# A nanobody against a DUF1902 protein

The binder covers a surface of strands and helices, mixing hydrophobic and acidic side chains, on a DUF1902 domain-containing protein from Enterobacterales. Every structure and binding effect described here is inferred by computation, not observed.

Target sequence: MGVVITRIEAFVVNVIHDDMWIAECDELGLVTEAKTYDELTEKVWEIAPELYEINGLGDHSEVFRLKFVQEQSSDSRVAL

Starting nanobody: EVQLVESGGGLVQAGGSLRLSCVASGITISDKRLAWYRQPPGNERDWVATILGDKTALADSVKGRFTVSRDNAKNTLYLQMNSLEPEDTATYYCWDGTNKIWGQGTLVTVSS

Predicted structure:
């Protein structure tokens, strides 16, 4: 009989746009690419539960959170 | 320097099988999170499989048909592909997430 623990902290998914949208999450060992931001987030959510489980962090039934982070500077901005 | 080299790709008829190899140098793969990705012509790279220790995960589209494994003595990652379909046509890459290194890829073409 185990205690189900919901992870409170979000995993950081770094988002980069360089010819295409690229997402990386080092903690999960996740990398993926897409032509649009919406497609990118769909792919991340298709992959992340599998990687969460294989990394020994929990199982598919657990709730975990992702924080999508994209930095832009004042001298360069990325259109969505 | 860390290097990953894929091989084993080629032309195969639908329903056929291939085994891909990824030979690593500059790292020891036994404790690394390693993965296979594939890039269909004109498309982005898609996740196929990941191996960490004794655990493996596969994309839904290849479950039951593909198996990922490694041989630590040969420092080699494998992807066994069975029941191949034309949709499996792609360049296949191995990926080391620790060093963020891609191989150069090996082309698999599945004809109907």
């Amino acid at each position: 009989m185990g205690v189900v623990i919901t992870r409170i902290e979000a995993f950081v998914v770094n988002v980069i746009h360089d010819d295409m949208w690229i997402a990386e999450c080092d903690e999960l060992g996740l990398v993926t690419e897409a032509k649009t931001y919406d497609e990118l987030t769909e792919k991340v959510w298709e992959i992340a539960p599998e990687l969460y489980e294989i990394n020994g962090l929990g199982d598919h039934s657990e709730v975990f959170r992702l924080k999508f982070v994209q930095e832009q500077s004042s001298d360069s901005r990325v259109a969505l | 320097e860390v290097q990953l080299v894929e091989s084993g790709g080629g032309l195969v008829q639908a329903g056929g099988s291939l085994r891909l190899s990824c030979v690593a140098s500059g790292i020891t793969i036994s404790d690394k999170r390693l993965a296979w990705y594939r890039q269909p012509p004109g498309n982005e790279r898609d996740w196929v499989a990941t191996i960490l220790g004794d655990k493996t995960a596969l994309a839904d589209s290849v479950k039951g048909r593909f198996t990922v494994s490694r041989d630590n003595a040969k420092n080699t990652l494998y992807l066994q592909m069975n029941s191949l379909e034309p949709e499996d046509t792609a360049t296949y890459y191995c990926w080391d997430g620790t060093n963020k290194i891609w191989g150069q890829g090996t082309l698999v073409t599945v004809s109907s």

Numbering is sequential along each chain, not by an antibody scheme. All substitutions are in the binder, and each mutant is built on and compared with the incumbent, the best design so far.

## Mutant 1

Q: Does changing alanine 57 to proline and lysine 100 to arginine gain or lose affinity?

A: It loses much predicted affinity, and no reliable pose emerges. In the incumbent, Ala57 in CDR2 rests on target Ile54, while Lys100 in CDR3 forms salt bridges with target Glu24 and Asp26. Arginine keeps that charge, and proline may strain the backbone, but their effects cannot be separated.

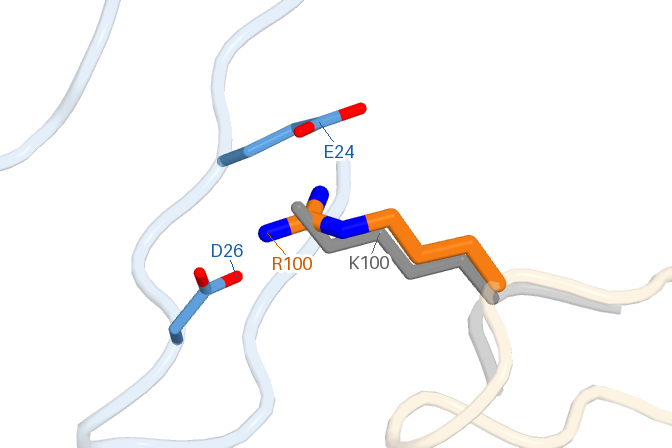
Lysine 100 to arginine, overlaid on the earlier pose near Glu24 and Asp26, with the old side chain gray, the new orange and target residues blue. Here and below, any dashes link polar atoms that lie close in one sampled model; the discussion ignores those that don't recur across predictions.

## Mutant 2

Q: Is complex formation favoured by arginine 33 to serine, leucine 52 to arginine and alanine 57 to methionine?

A: It is strongly disfavoured in the prediction, with the binder's placement uncertain. Arg33 in CDR1 hydrogen-bonds to target Asn55 and the Asp26 backbone, a reach serine probably lacks. The mutant also puts a charge where Leu52 meets target Asn55, and bulk where Ala57 meets target Ile54.

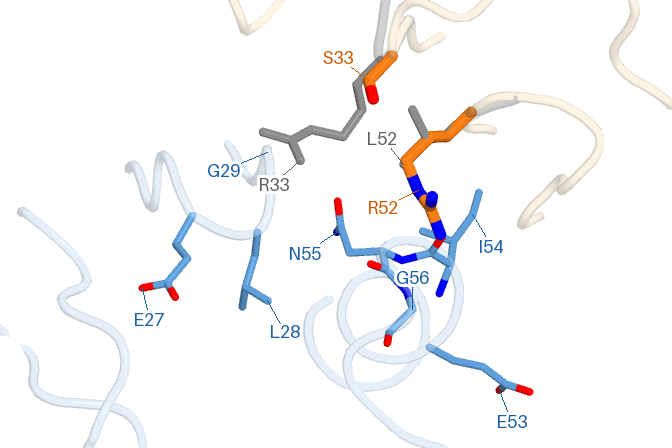
Arginine 33 to serine and leucine 52 to arginine, on the earlier pose near target Gly29 and Asn55.

## Mutant 3

Q: Which binds more tightly, the incumbent or a mutant taking lysine 55 to tryptophan and tryptophan 95 to glutamate?

A: The incumbent is predicted to, by far; the mutant has no dependable pose. Lys55 lies against target Ile54, and Trp95 in CDR3 covers target Val31. Glutamate seems a poor partner for that hydrophobic strand residue, though the bulk at 55 may also count.

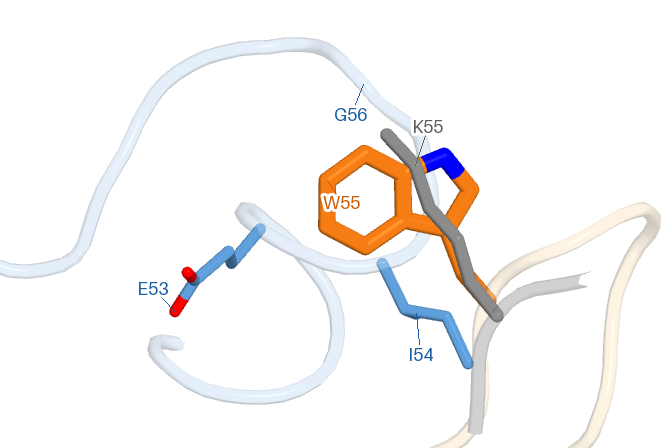
Lysine 55 to tryptophan, on the earlier pose near target Ile54.

## Mutant 4

Q: Does changing threonine 56 to serine and threonine 98 to asparagine gain or lose affinity?

A: It gains predicted affinity and becomes the incumbent. Position 56 only grazes target Ile54 with either side chain, and position 98 has no lasting target contact, so the contacts do not explain the gain.

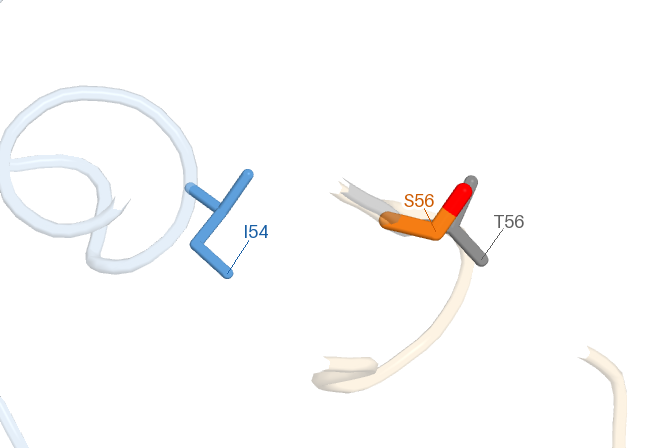
Threonine 56 to serine, beside target Ile54.

## Mutant 5

Q: Is complex formation favoured by arginine 33 to methionine and leucine 52 to phenylalanine?

A: It is predicted to be heavily disfavoured, and the binder sits differently. Met33 gives up arginine's hydrogen bonds and settles on target Ile47 and Leu51. Phe52 leaves target Asn55 for Val31, Thr32 and Glu33. The new hydrophobic contacts apparently cannot replace the old arrangement.

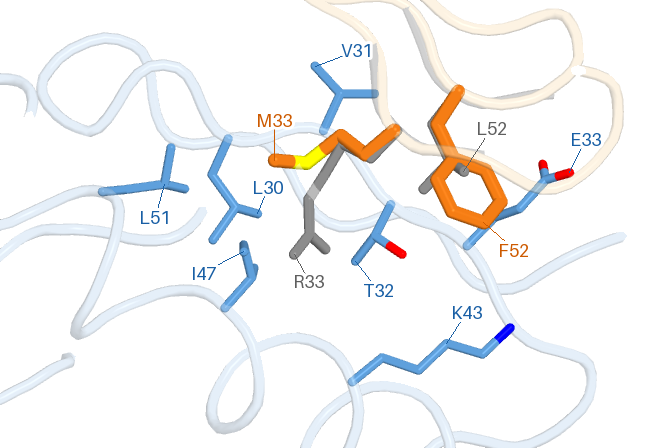
Arginine 33 to methionine and leucine 52 to phenylalanine, with the old binder on the new pose near target Val31, Ile47 and Leu51.

## Mutant 6

Q: Which binds more tightly, the incumbent or a mutant taking threonine 50 to leucine and leucine 52 to phenylalanine?

A: The incumbent, by a wide computed margin; the mutant cannot be placed reliably. Thr50 fits against target Leu51 and Ile54, and Leu52 against Asn55. Enlarging both may crowd CDR2 against this helix.

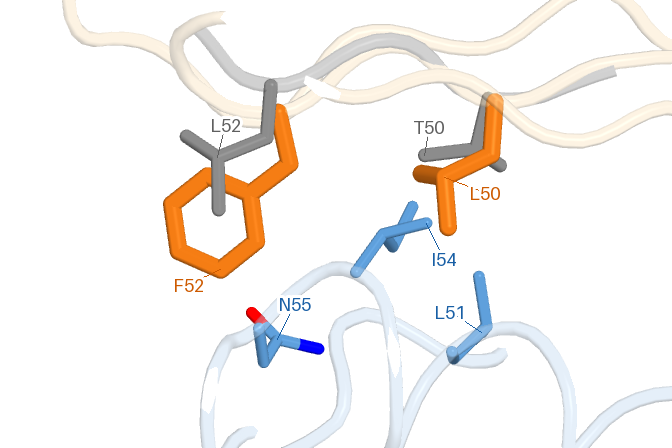
Threonine 50 to leucine and leucine 52 to phenylalanine, on the earlier pose near target Leu51, Ile54 and Asn55.

## Mutant 7

Q: Does changing lysine 55 to arginine and tryptophan 95 to tyrosine gain or lose affinity?

A: It loses a great deal of modelled affinity. Arg55 still touches target Ile54, and Tyr95 still touches target Val31, so the contacts leave the loss unexplained. Tyrosine's smaller ring may shield the valine less well.

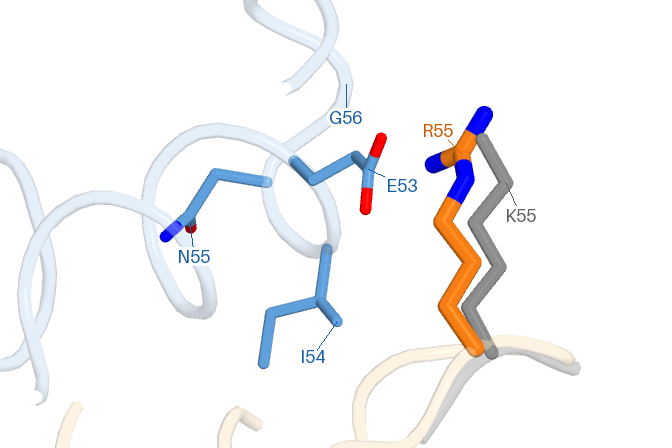
Lysine 55 to arginine, beside target Ile54.

## Mutant 8

Q: Is complex formation favoured by threonine 50 to phenylalanine, leucine 52 to arginine and lysine 100 to glutamate?

A: It is sharply disfavoured in the model, which finds no trustworthy pose. Two larger side chains replace those fitted to target Leu51, Ile54 and Asn55. Glu100 would also be expected to repel target Glu24 and Asp26, lysine's salt-bridge partners.

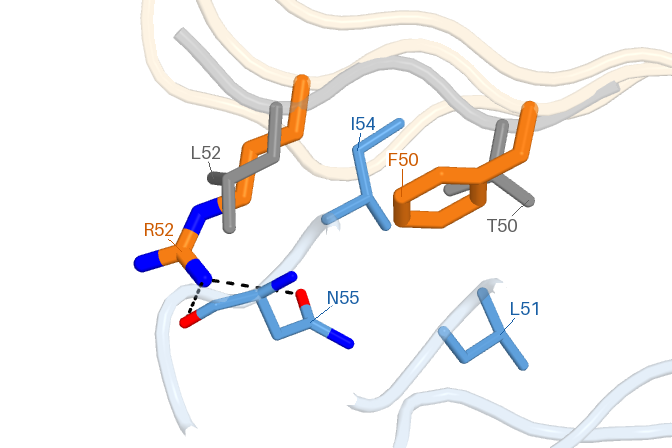
Threonine 50 to phenylalanine and leucine 52 to arginine, near target Leu51, Ile54 and Asn55.

## Mutant 9

Q: Which binds more tightly, the incumbent or a mutant taking lysine 55 to methionine and alanine 57 to leucine?

A: The incumbent is expected to bind far more tightly, and the mutant's pose is unresolved. Both original residues flank target Ile54. Hydrophobic replacements look suited to an isoleucine, but leucine may need more room than Ala57 leaves.

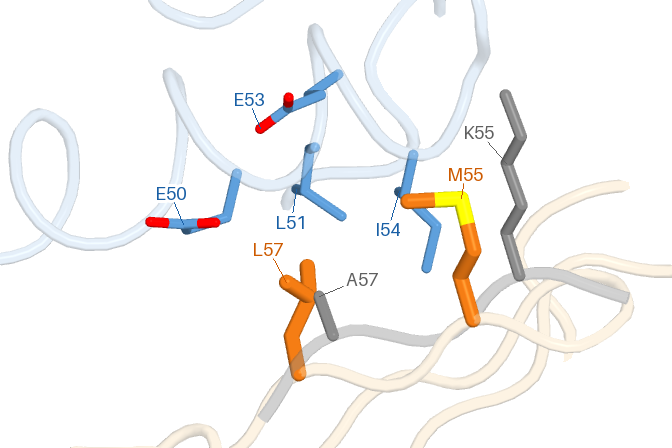
Alanine 57 to leucine and lysine 55 to methionine, near target Glu50 and Ile54.

## Mutant 10

Q: Does changing threonine 50 to tyrosine, serine 56 to phenylalanine and alanine 57 to arginine gain or lose affinity?

A: Predicted affinity falls steeply, with no convincing pose. Three small CDR2 residues become large, and two of them, Thr50 and Ala57, sit directly on target Ile54 in the incumbent. Crowding is a plausible cause.

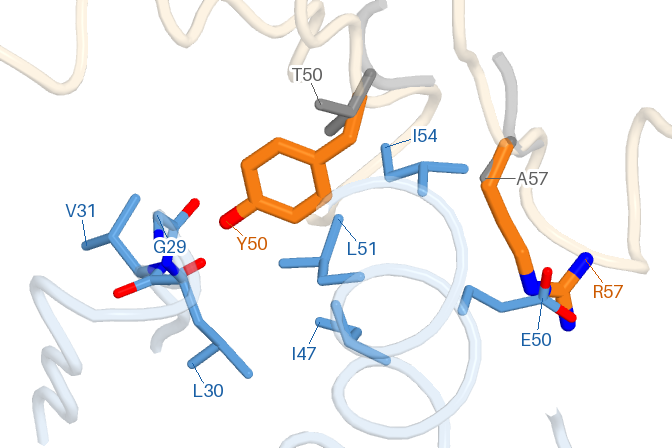
Threonine 50 to tyrosine and alanine 57 to arginine, on the earlier pose near target Glu50, Leu51 and Ile54.

## Mutant 11

Q: Is complex formation favoured by arginine 33 to glutamate and leucine 52 to phenylalanine?

A: It is computed to be strongly disfavoured. The binder's Glu33 keeps the hydrogen bond to target Asn55 but loses the one to the Asp26 backbone. Phe52 adds contact with target Ile54. A negative charge near target Asp26 and Glu27 may be costly, though phenylalanine could share the blame.

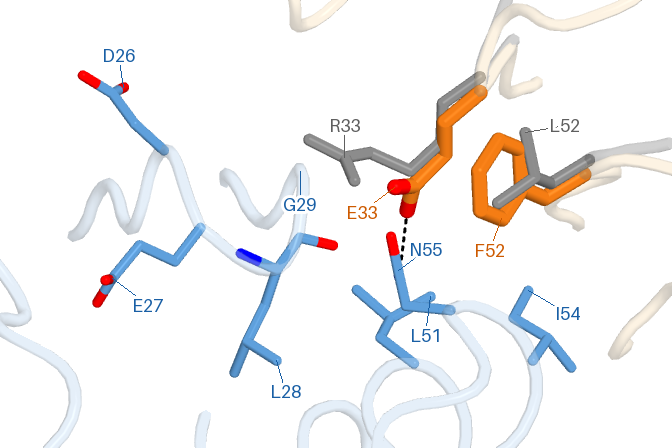
Arginine 33 to glutamate and leucine 52 to phenylalanine, near target Asp26, Glu27, Ile54 and Asn55.

## Mutant 12

Q: Which binds more tightly, the incumbent or a mutant taking leucine 52 to tyrosine, lysine 55 to serine and alanine 57 to leucine?

A: The incumbent has a large predicted lead, and the mutant finds no clear position. All three original residues touch target Ile54 or Asn55. Lengthening two and shortening the third may spoil the fit around the helix.

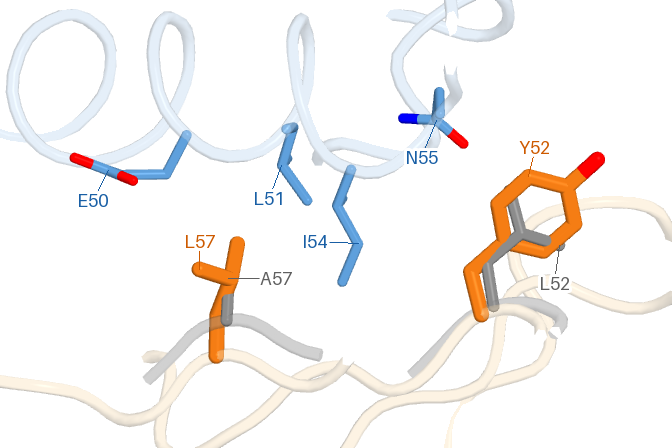
Alanine 57 to leucine and leucine 52 to tyrosine, near target Ile54 and Asn55.

## Mutant 13

Q: Does changing arginine 33 to tyrosine and serine 56 to tyrosine gain or lose affinity?

A: It loses predicted affinity, though less severely than the earlier losses. Tyr33 still hydrogen-bonds to target Asn55 and lies on Leu28 and Gly29, while its backbone partner shifts from Asp26 to Glu27. Tyr56 only brushes target Ile54. The missing positive charge may matter.

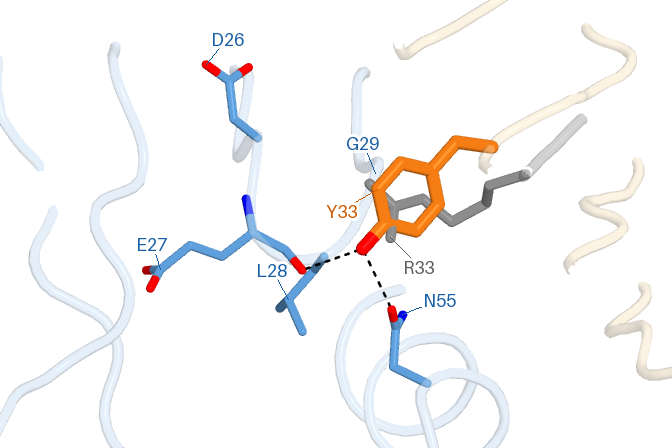
Arginine 33 to tyrosine, near target Asp26, Glu27 and Asn55.

## Mutant 14

Q: Is complex formation favoured by leucine 52 to isoleucine, serine 56 to isoleucine and glycine 97 to serine?

A: It is favoured in the prediction, and this mutant becomes the incumbent. Ile52 keeps target Asn55 and adds Ile54, while Ile56 remains peripheral. Ser97 in CDR3 reaches target Gly29, where glycine makes no steady contact. These modest additions may fill gaps, but none is tested alone.

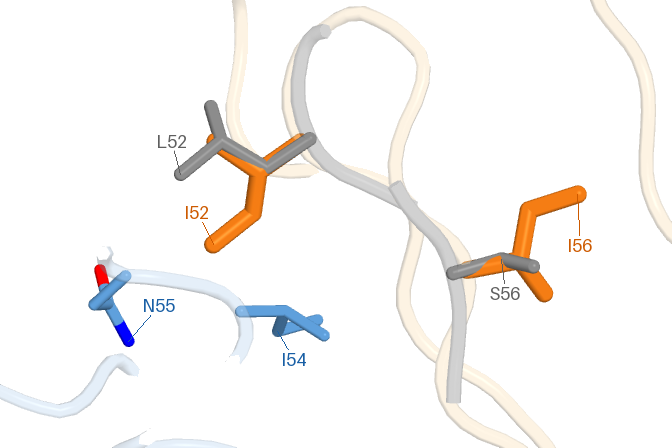
Leucine 52 to isoleucine and serine 56 to isoleucine, beside target Ile54 and Asn55.

## Mutant 15

Q: Which binds more tightly, the incumbent or a mutant taking lysine 55 to tyrosine and alanine 57 to proline?

A: The incumbent, by far in the model, which cannot place the mutant with confidence. Both substitutions replace contacts with target Ile54. Proline also removes a backbone hydrogen-bond donor and may distort CDR2.

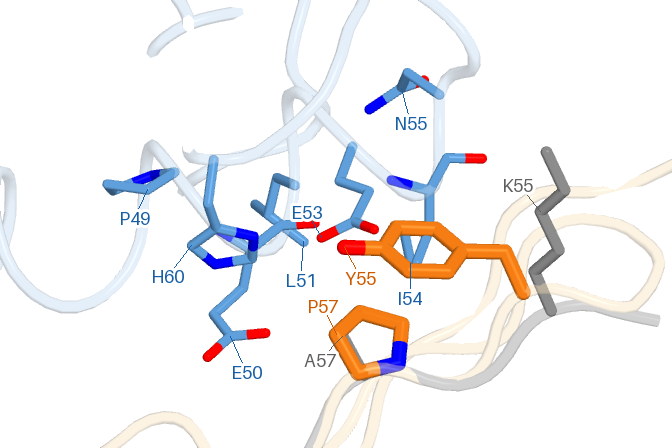
Lysine 55 to tyrosine and alanine 57 to proline, on the earlier pose near target Glu50 and Ile54.

## Mutant 16

Q: Does changing arginine 33 to leucine and serine 97 to tyrosine gain or lose affinity?

A: It loses much computed affinity and has no reliable pose. Leucine's side chain cannot supply arginine's hydrogen bonds, now to target Asn55 and the Asp26 and Glu27 backbone. Tyrosine may be too large where Ser97 meets target Gly29.

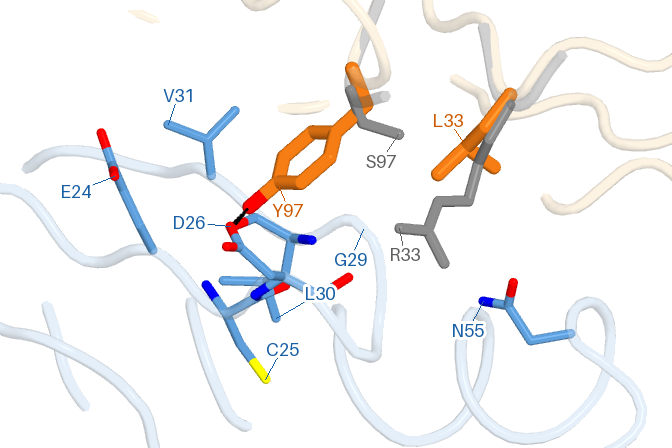
Serine 97 to tyrosine and arginine 33 to leucine, near target Asp26, Gly29 and Asn55.

## Mutant 17

Q: Is complex formation favoured by arginine 33 to lysine and glycine 53 to asparagine?

A: It is predicted to be favoured, making this the incumbent. Lys33 keeps the positive charge and the hydrogen bonds to target Asn55 and the Glu27 backbone, but drops Asp26 and Gly29. Position 53 in CDR2 has no steady target contact either way. The contacts do not account for the gain, and neither substitution can be credited alone.

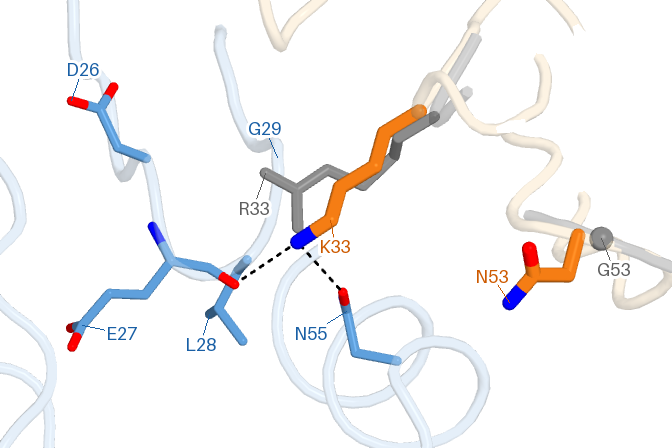
Arginine 33 to lysine and glycine 53 to asparagine, near target Asp26, Glu27 and Asn55.

## Mutant 18

Q: Which binds more tightly, the incumbent or a mutant taking isoleucine 52 to glutamine, isoleucine 56 to valine and alanine 57 to phenylalanine?

A: The incumbent is predicted to bind much more tightly; the mutant's pose is uncertain. Glutamine makes a contact with target Ile54 and Asn55 polar, and phenylalanine may not fit where Ala57 meets target Glu50 and Ile54. Position 56 has little contact to lose.

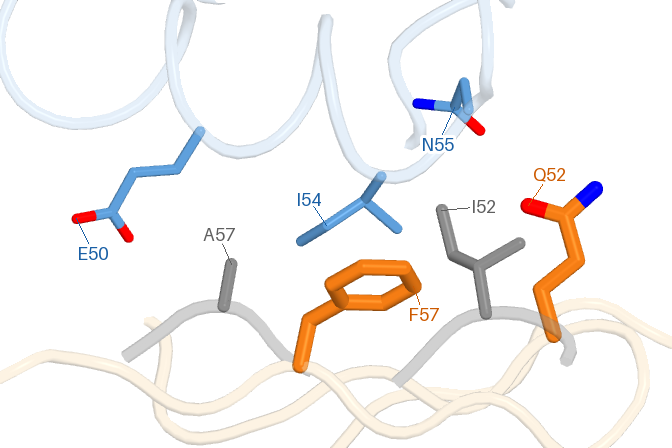
Isoleucine 52 to glutamine and alanine 57 to phenylalanine, near target Glu50, Ile54 and Asn55.

## What this target wants

The best design is mutant 17, which carries Lys33, Ile52, Asn53, Ile56, Ser97 and Asn98. It has a confidently modelled interface and is predicted to bind far better than the start.

Final nanobody: EVQLVESGGGLVQAGGSLRLSCVASGITISDKKLAWYRQPPGNERDWVATIINDKIALADSVKGRFTVSRDNAKNTLYLQMNSLEPEDTATYYCWDSNNKIWGQGTLVTVSS

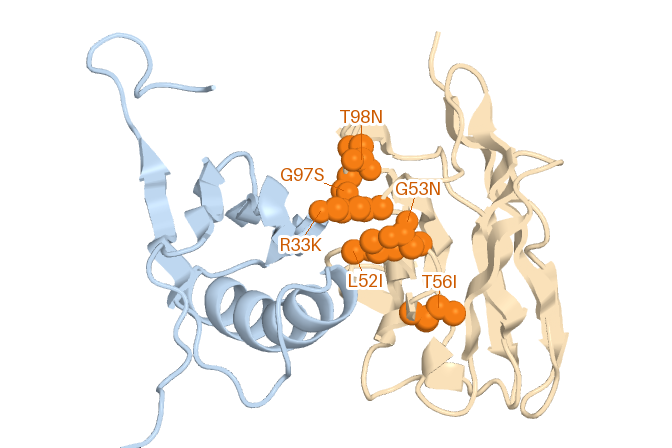
The final complex, with the target pale blue, the binder pale orange and side chains that differ from the start as orange spheres.

The predictions favour a binder that leans on its framework, which no mutant alters. Tyr37 and Trp102 join CDR3's Trp95 around target Val31, Trp47 covers target Ile47 and Glu50, and Arg45 makes a backbone hydrogen bond to target Glu33. Glu44 and Asp46 pair with target Lys43, and Lys63 with target Glu50.

In the loops, they favour a positive hydrogen-bond donor at 33, lysine at 100 facing target Glu24 and Asp26, and a small residue at 97. Around target Ile54 they favour small side chains at 50 and 57, an aliphatic one at 52 and lysine at 55. Peripheral position 56 accepts serine or isoleucine.

They disfavour bulk at 50, 52 and 57, proline at 57, neutral or acidic residues at 33, and the replacements tried for Lys55, Trp95 and Lys100. Every mutant combines substitutions, so these preferences are inferred from patterns across mutants.